# Nanobody variants against a Bifidobacteriaceae PIN domain-containing protein

This site on a PIN domain-containing protein from Bifidobacteriaceae poses a problem of mixed chemistry. Nonpolar side chains lie among lysine, arginine, aspartate and glutamine on a surface built from helices, strands and loops. A binder has to cover the greasy parts without stranding polar groups away from water. All structures and binding effects here come from computation, not from experiment.

Target sequence: MLSVFLDANVIYSITLTDVLLTLAEHDLFLPLWSPNVLQEAQEAASRTLPDAAQQAFRKRLIMMDQAFPESSIHVEESEWSQFDLPDPDDRHVLAAAAQGKADALATRNIKDFPQKLLDSFSIQVITPDDLLCVLLRRNPEATASAIRELIDSRHRPPINIPDFAKRLERSGATQFAAAIAHIRQPLGNHSYFDQ

Starting nanobody (VHH), 123 residues: EVQLVESGGGLVQPGGSLRLSCAASGFIIDIQVMSWVRQAPGKGLEWIGRIWPSAATYYNPSLESLVTISRDNSKNTLYLQMNSLRAEDTATYYCARNPGTDGPVPDLDMKYWGQGTTVTVSS

Structure prediction before any mutation:
């Protein structure tokens, strides 16, 4: 099972995280994060969202930790202060991904994590769009079924597949959005009656 | 350690088809941007194509009707299918990792390349 550390810019996206965590609930991959990336996502929400939405986002992060208690990786500052990354504020991400022995690091900013450095930890950098497409290709029926269940569970307001695909496009998951736009309910073939 | 080992080269007649393999170790191939390139004797490097984790592909326009890139996650292996081979397709063929770049041209750092497999197209 692929283990993937989720950067704060992935966690900040409600649409990406809804899809990813739905797939994780179906055992299609193992998600990892840290208190530090959750705090970073909350700080981004504090700068960009109105108060009610900030409170909802904080509750959402608590619910993520509760639903996936083994996904949280703790690291000390001494473990990341020595890394030489383009943005020093990303060092805690690499440290937590390495401590959790993640196979991959999912981020919207792949250039912030030079692959040569991540190779020292056997971690591959991937975009969330590419990750979702990989998961779909690895388990097409299970992934499609999980996505239909996620969409069908939306009641306030209800959402259809085309509109959900547009949300994915806005989140940068353009290729995955195109792939799921063709997901259909299974067509009944009644070979029993007449073919 | 990261390793890439190409195979499947050899002598093939004009008009023939050949599938090259690139066995990867030390990383997961289907979550990686991968490329094929070739070098004909006495010539420079020529990129062939690239495949993304999404399975999207982009080929050199001069070759796109002749080649197909694919992979098999269960074998951690990248493939190059070549058809309608001609003498000018005689080259050493390399697979390469594209570490996080979005451009069509692969990174030329040799740490991300295999040793190559030689294809000779001759009667």
């Amino acid at each position: 099972m692929l283990s993937v550390f989720l950067d704060a810019n992935v966690i900040y996206s409600i649409t990406l995280t809804d899809v990813l965590l739905t797939l994780a609930e179906h055992d299609l991959f193992l998600p990892l994060w840290s208190p530090n990336v959750l705090q970073e996502a909350q700080e981004a929400a504090s700068r960009t969202l109105p108060d009610a939405a900030q409170q909802a986002f904080r509750k959402r992060l608590i619910m993520m930790d509760q639903a996936f208690p083994e996904s949280s990786i703790h690291v000390e500052e001494s473990e990341w202060s020595q890394f030489d990354l383009p943005d020093p504020d990303d060092r805690h991400v690499l440290a937590a991904a390495a401590q959790g022995k993640a196979d991959a690091l999912a981020t919207r900013n792949i250039k912030d994590f030079p692959q040569k450095l991540l190779d020292s930890f056997s971690i591959q950098v991937i975009t969330p769009d590419d990750l979702l497409c990989v998961l779909l290709r690895r388990n097409p029926e299970a992934t499609a079924s999980a996505i239909r269940e996620l969409i069908d569970s939306r009641h306030r307001p209800p959402i259809n597949i085309p509109d959900f695909a547009k949300r994915l496009e806005r989140s940068g998951a353009t290729q995955f959005a195109a792939a799921i736009a063709h997901i259909r309910q299974p067509l009944g073939n009644h070979s029993y009656f007449d073919q | 350690e990261v390793q890439l080992v190409e195979s499947g080269g050899g002598l093939v007649q004009p008009g023939g088809s050949l599938r090259l393999s690139c066995a990867a170790s030390g990383f997961i191939i289907d979550i990686q941007v991968m490329s094929w390139v070739r070098q004909a004797p006495g010539k420079g490097l020529e990129w062939i194509g690239r495949i993304w984790p999404s399975a999207a592909t982009y080929y050199n326009p001069s070759l796109e009707s002749l080649v197909t890139i694919s992979r098999d996650n269960s074998k951690n292996t990248l493939y190059l299918q070549m058809n309608s081979l001609r003498a000018e397709d005689t080259a050493t063929y390399y697979c390469a990792r594209n570490p996080g770049t979005d451009g069509p041209v692969p990174d030329l750092d040799m740490k991300y390349w295999g040793q190559g497999t030689t294809v000779t197209v001759s009667s």

Numbering runs sequentially along each chain, with no antibody scheme applied. Each trial is built on, and compared with, the best design so far, called the template.

## CDR2 and the helical face

In trial 1, S54→M is predicted to diminish binding sharply. The binder's S54, in CDR2, rests against target C133 and Q175 and hydrogen-bonds to the latter. With methionine, the complex cannot be modelled reliably. The longer side chain lacks the hydroxyl and may also fit poorly against the helices.

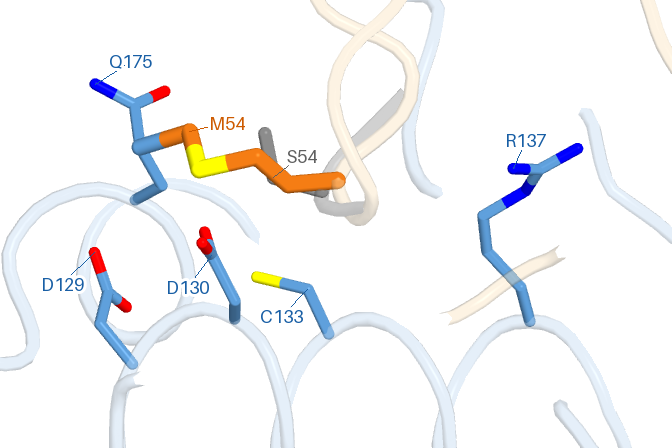
S54→M near target D130, C133, R137 and Q175, with the old side chain gray, the new one orange and target residues blue. Throughout, dashed lines are the polar contacts of just the one model drawn; the description keeps to bonds found in a majority of the models.

Trial 2 makes the neighboring change P53→L, and the predicted effect is strongly negative. The binder's proline lies against target I126 and D130, whereas the leucine variant has no dependable placement. Proline's compact ring and restricted backbone may both help CDR2 fit.

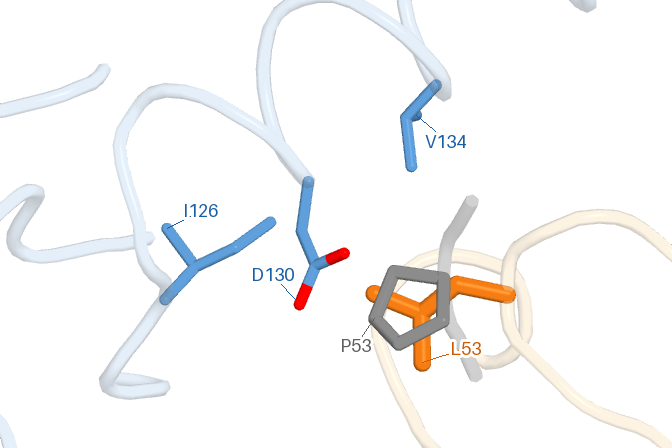
P53→L beside target I126, D130 and V134.

## CDR1, CDR3 and the nonpolar surfaces

Trial 3 combines I31→L + G100→P and is computed to be favorable. In CDR1, L31 keeps the target partners of isoleucine: L2, Q124, I126 and V134, a largely hydrophobic pocket. In CDR3, glycine only grazes target I110, while proline settles against both I110 and Q115. Proline may add buried surface and stiffen the loop, and leucine may suit the pocket's shape, but their contributions cannot be separated. Both changes enter the template.

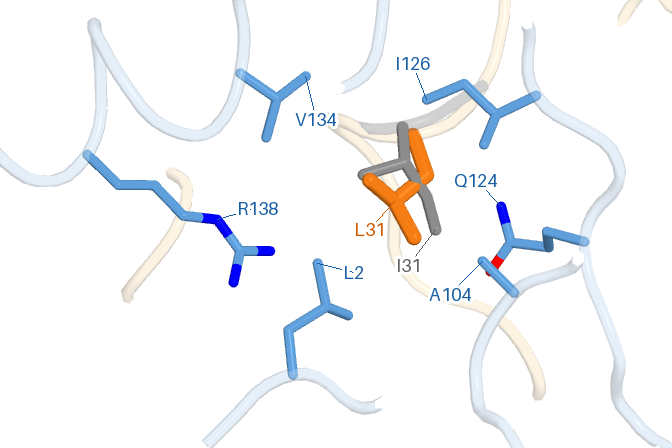
I31→L among target L2, A104, Q124, I126 and V134.

For L31→F, trial 4, the predicted effect is negative. Phenylalanine retains leucine's partners and also reaches target A104, while binder D30 gains contact with target V134 and a salt bridge to R137. More contacts need not mean a better fit: the rigid ring may crowd the pocket.

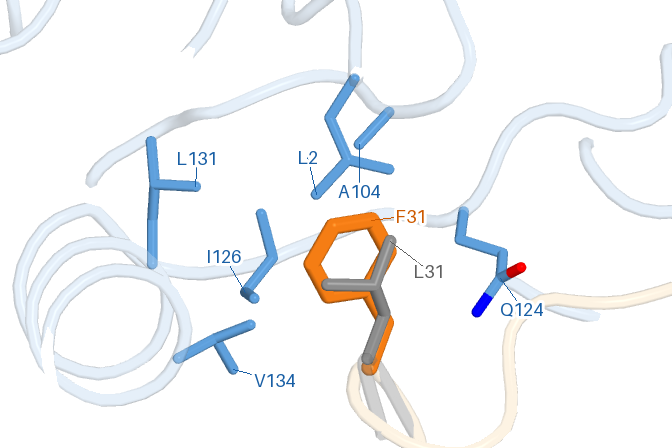
L31→F among target L2, A104, I126, L131 and V134.

Trial 5, L31→V, is computed to be highly unfavorable. Leucine spans the pocket from target L2 to V134, but the valine variant yields no trustworthy binding geometry. Valine is probably too short, which, alongside the phenylalanine result, suggests a narrow size window.

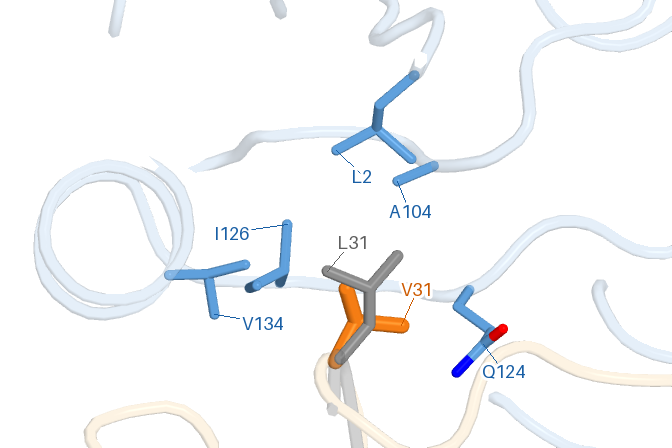
L31→V laid onto the earlier design's pose, with target L2, Q124, I126 and V134.

## CDR1 and CDR2 around the pocket

I28→R, in trial 6, is predicted to diminish binding greatly. The binder's I28, in CDR1, contacts target D103 and makes a backbone hydrogen bond to the strand residue Q124. Arginine could in principle pair with D103, yet no reliable complex emerges. Its length, or its charge near target R138, may unsettle the loop.

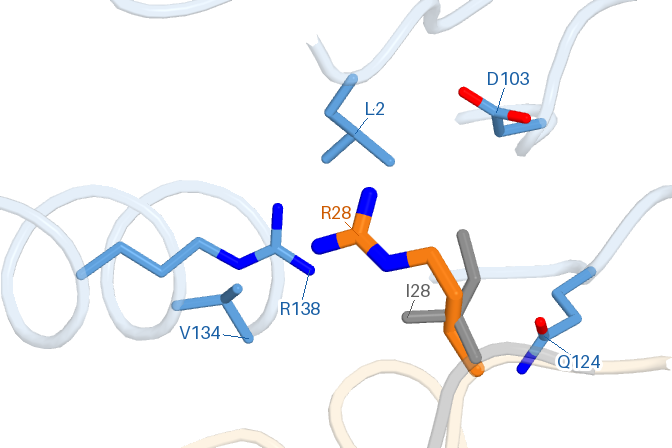
I28→R laid onto the earlier design's pose, with target L2, D103, Q124 and R138.

In trial 7, the CDR1 change F27→Y is computed to be unfavorable. Tyrosine makes fuller contact with target Q124, which phenylalanine only brushes in this template. Elsewhere, binder Y112 loses its hydrogen bond to target D119, a loss that may outweigh the local gain.

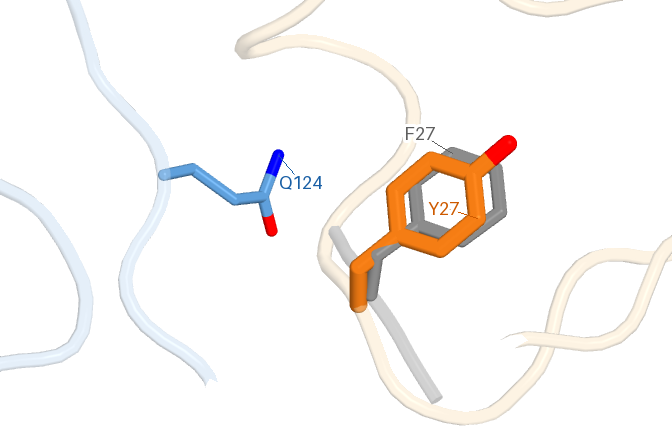
F27→Y beside target Q124.

Trial 8 puts A55→Q in CDR2, with a negative predicted effect. Both side chains lie against target R137. The backbone of binder P53 gains a hydrogen bond to that arginine, but binder I28 loses contact with target D103. Accommodating glutamine may shift the nanobody at CDR1's expense.

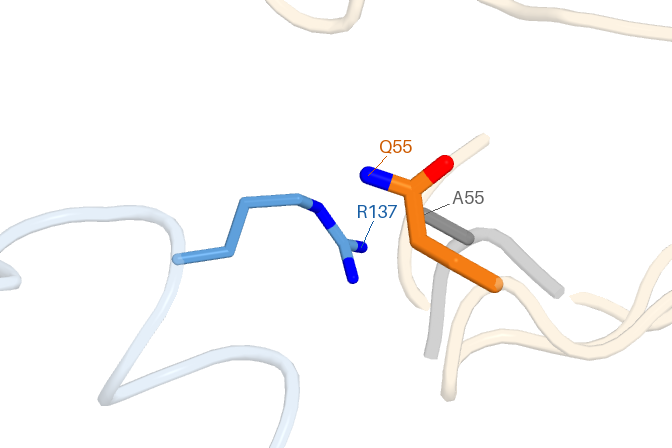
A55→Q beside target R137.

The predicted effect of I28→N in trial 9 is strongly negative. Isoleucine's contacts with target D103 and Q124 give way to a complex too uncertain to interpret. Since a small neutral amide and a long cation both fare badly, nonpolar bulk may be what holds this backbone against the target strand.

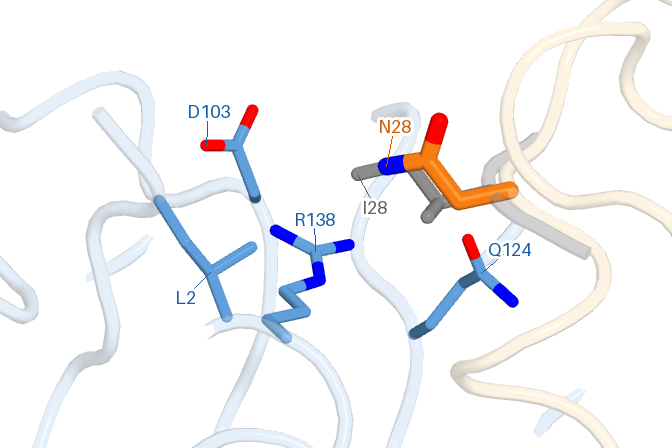
I28→N near target L2, D103, Q124 and R138.

Trial 10, P53→R, is computed to be very unfavorable. The template's proline sits against target D130, a possible salt-bridge partner for arginine, but the variant cannot be placed with confidence. As with leucine, the likely cost is extra bulk or the loss of the ring's constraint.

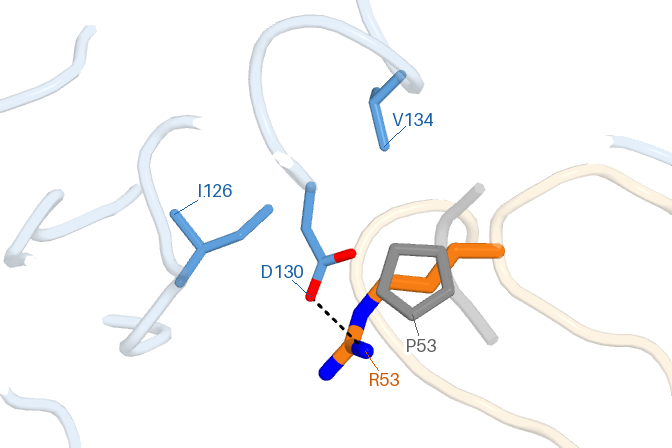
P53→R beside target I126, D130 and V134.

## CDR3, CDR2 and the charged helices

In trial 11, K111→D is predicted to boost binding. This CDR3 position contacts target K116 before and after the change, so replacing a positive charge with a negative one plausibly relieves repulsion, although D111 shows no salt bridge. Binder D102 gains contact with target I110, and binder Y112 trades its hydrogen bond to target D119 for contact with K116. D111 joins the template.

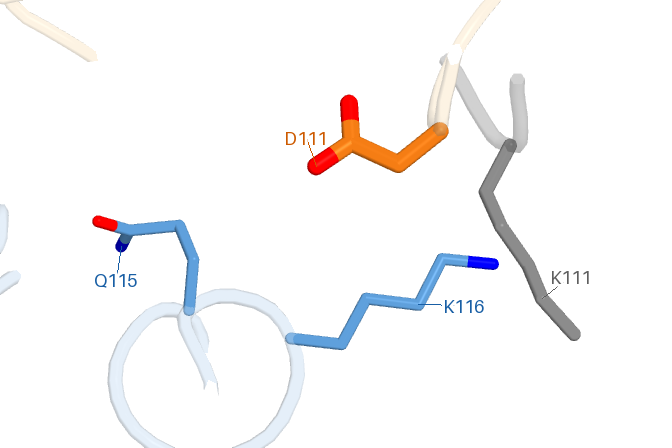
K111→D beside target Q115 and K116.

A55→G, trial 12, is computed to be roughly neutral. Removing the methyl group leaves only a glancing contact with target R137, suggesting that alanine's packing contributes little. The template keeps A55.

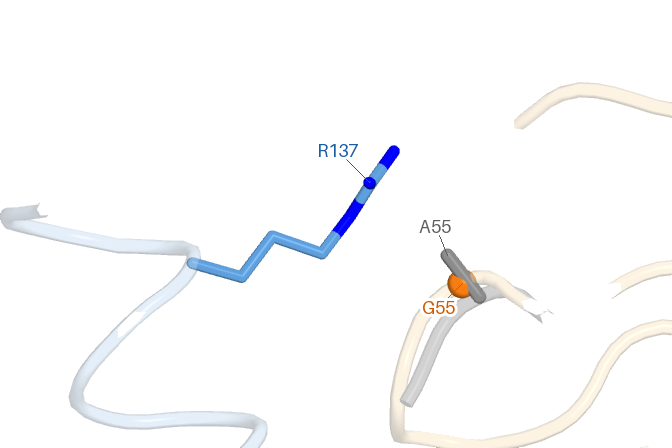
A55→G beside target R137.

Trial 13 pairs S54→H + D111→K, and the predicted effect is negative. Histidine contacts target D130, C133 and Q175, and hydrogen-bonds to D130 where serine bonded to Q175. Lysine gives up aspartate's contact with target K116 and finds no lasting partner. Binder P100 replaces D102 against target I110, and binder Y112 regains its bond to target D119. Undoing trial 11 probably accounts for some of the decline, and histidine's own effect is unresolved.

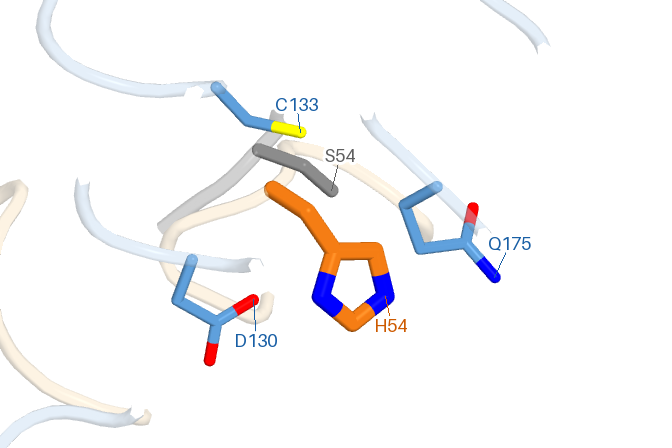
S54→H among target D130, C133 and Q175.

## CDR1 and CDR2 at the target's glutamines

Trial 14 applies F27→Y to the template carrying D111, and the predicted effect is negligible. Either ring rests on target Q124. Binder Q32 gains a hydrogen bond to the backbone of target V125, while binder Y112 loses contact with target K116, so the shifts may cancel. The contrast with trial 7 suggests that context matters. F27 stays.

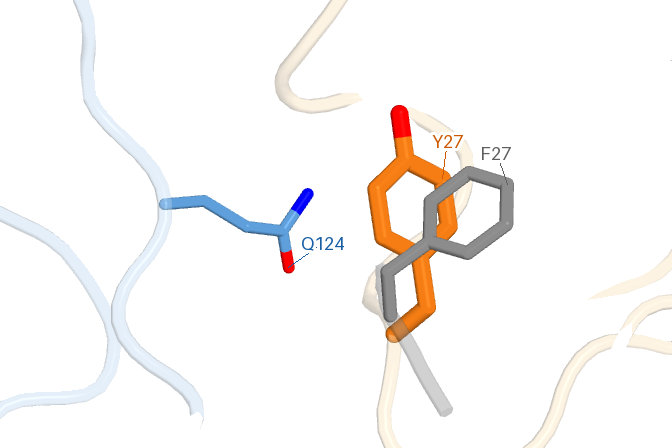
F27→Y next to target Q124.

In trial 15, I28→L + L31→G is predicted to diminish binding severely. The template's I28 engages target D103 and Q124, and its L31 occupies the pocket, but the variant has no credible bound arrangement. Glycine would leave the pocket empty, in keeping with the valine result. Whether leucine alone is tolerated at position 28 remains unknown.

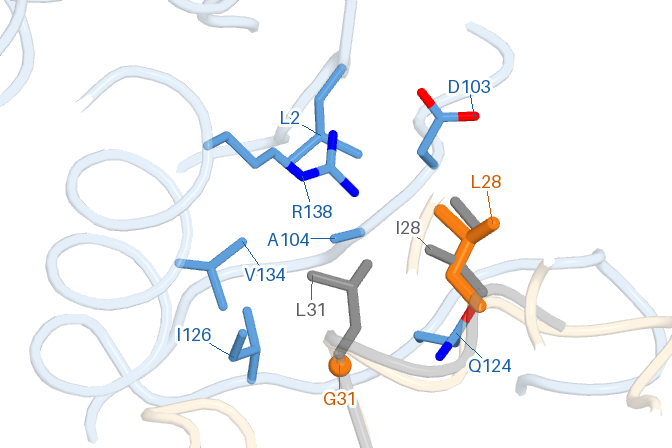
I28→L + L31→G laid onto the earlier design's pose, with target L2, D103, Q124, I126 and V134.

Trial 16, W52→I in CDR2, is computed to be favorable. Tryptophan has no persistent contact with the target, and isoleucine only skims target Q175, so the contacts do not explain the gain. I52 enters the template.

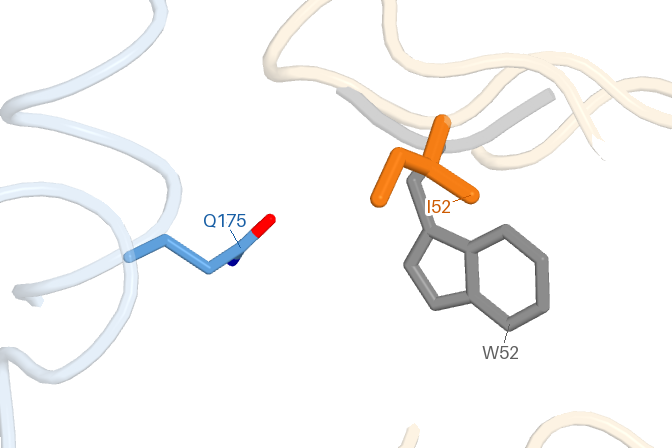
W52→I near target Q175.

## The whole interface

The best design is that of trial 16, carrying I31→L + W52→I + G100→P + K111→D. Together these changes are predicted to boost binding greatly over the start, and the interface is modelled with confidence.

Final sequence: EVQLVESGGGLVQPGGSLRLSCAASGFIIDLQVMSWVRQAPGKGLEWIGRIIPSAATYYNPSLESLVTISRDNSKNTLYLQMNSLRAEDTATYYCARNPPTDGPVPDLDMDYWGQGTTVTVSS

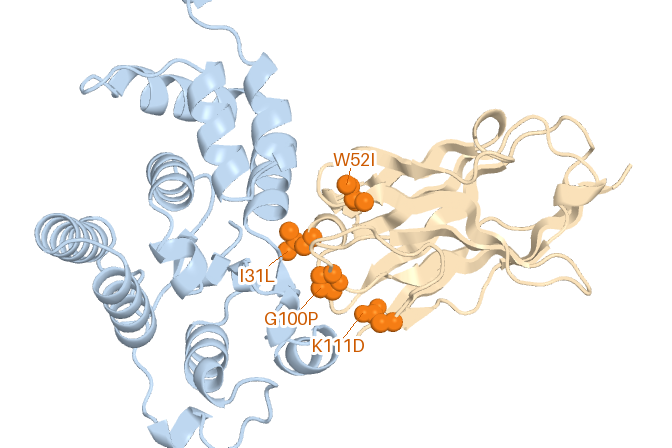
The final complex, with the target pale blue, the binder pale orange and side chains that differ from the start as orange spheres.

In CDR1, the predictions favor a medium-sized aliphatic residue such as leucine at position 31, seated among target L2, Q124, I126 and V134. They also favor isoleucine at 28, with its backbone bonded to target Q124. Tyrosine offers no advantage over phenylalanine at 27.

In CDR2, they favor compact residues: proline at 53 against target D130, serine at 54 bonded to target Q175, and alanine or glycine at 55. Isoleucine is preferred to tryptophan at 52.

In CDR3, they favor aspartate at 111 beside target K116. Proline at 100 covers target I110 and Q115, though its support comes only jointly with L31. Salt bridges from binder D30 to target R138 and from binder R97 to target D119 appear in both the starting and final models, but no trial tests them.

The predictions argue against underfilling or overfilling the pocket at binder position 31, polar side chains at 28, bulky replacements at 53 to 55, and a positive charge facing target K116.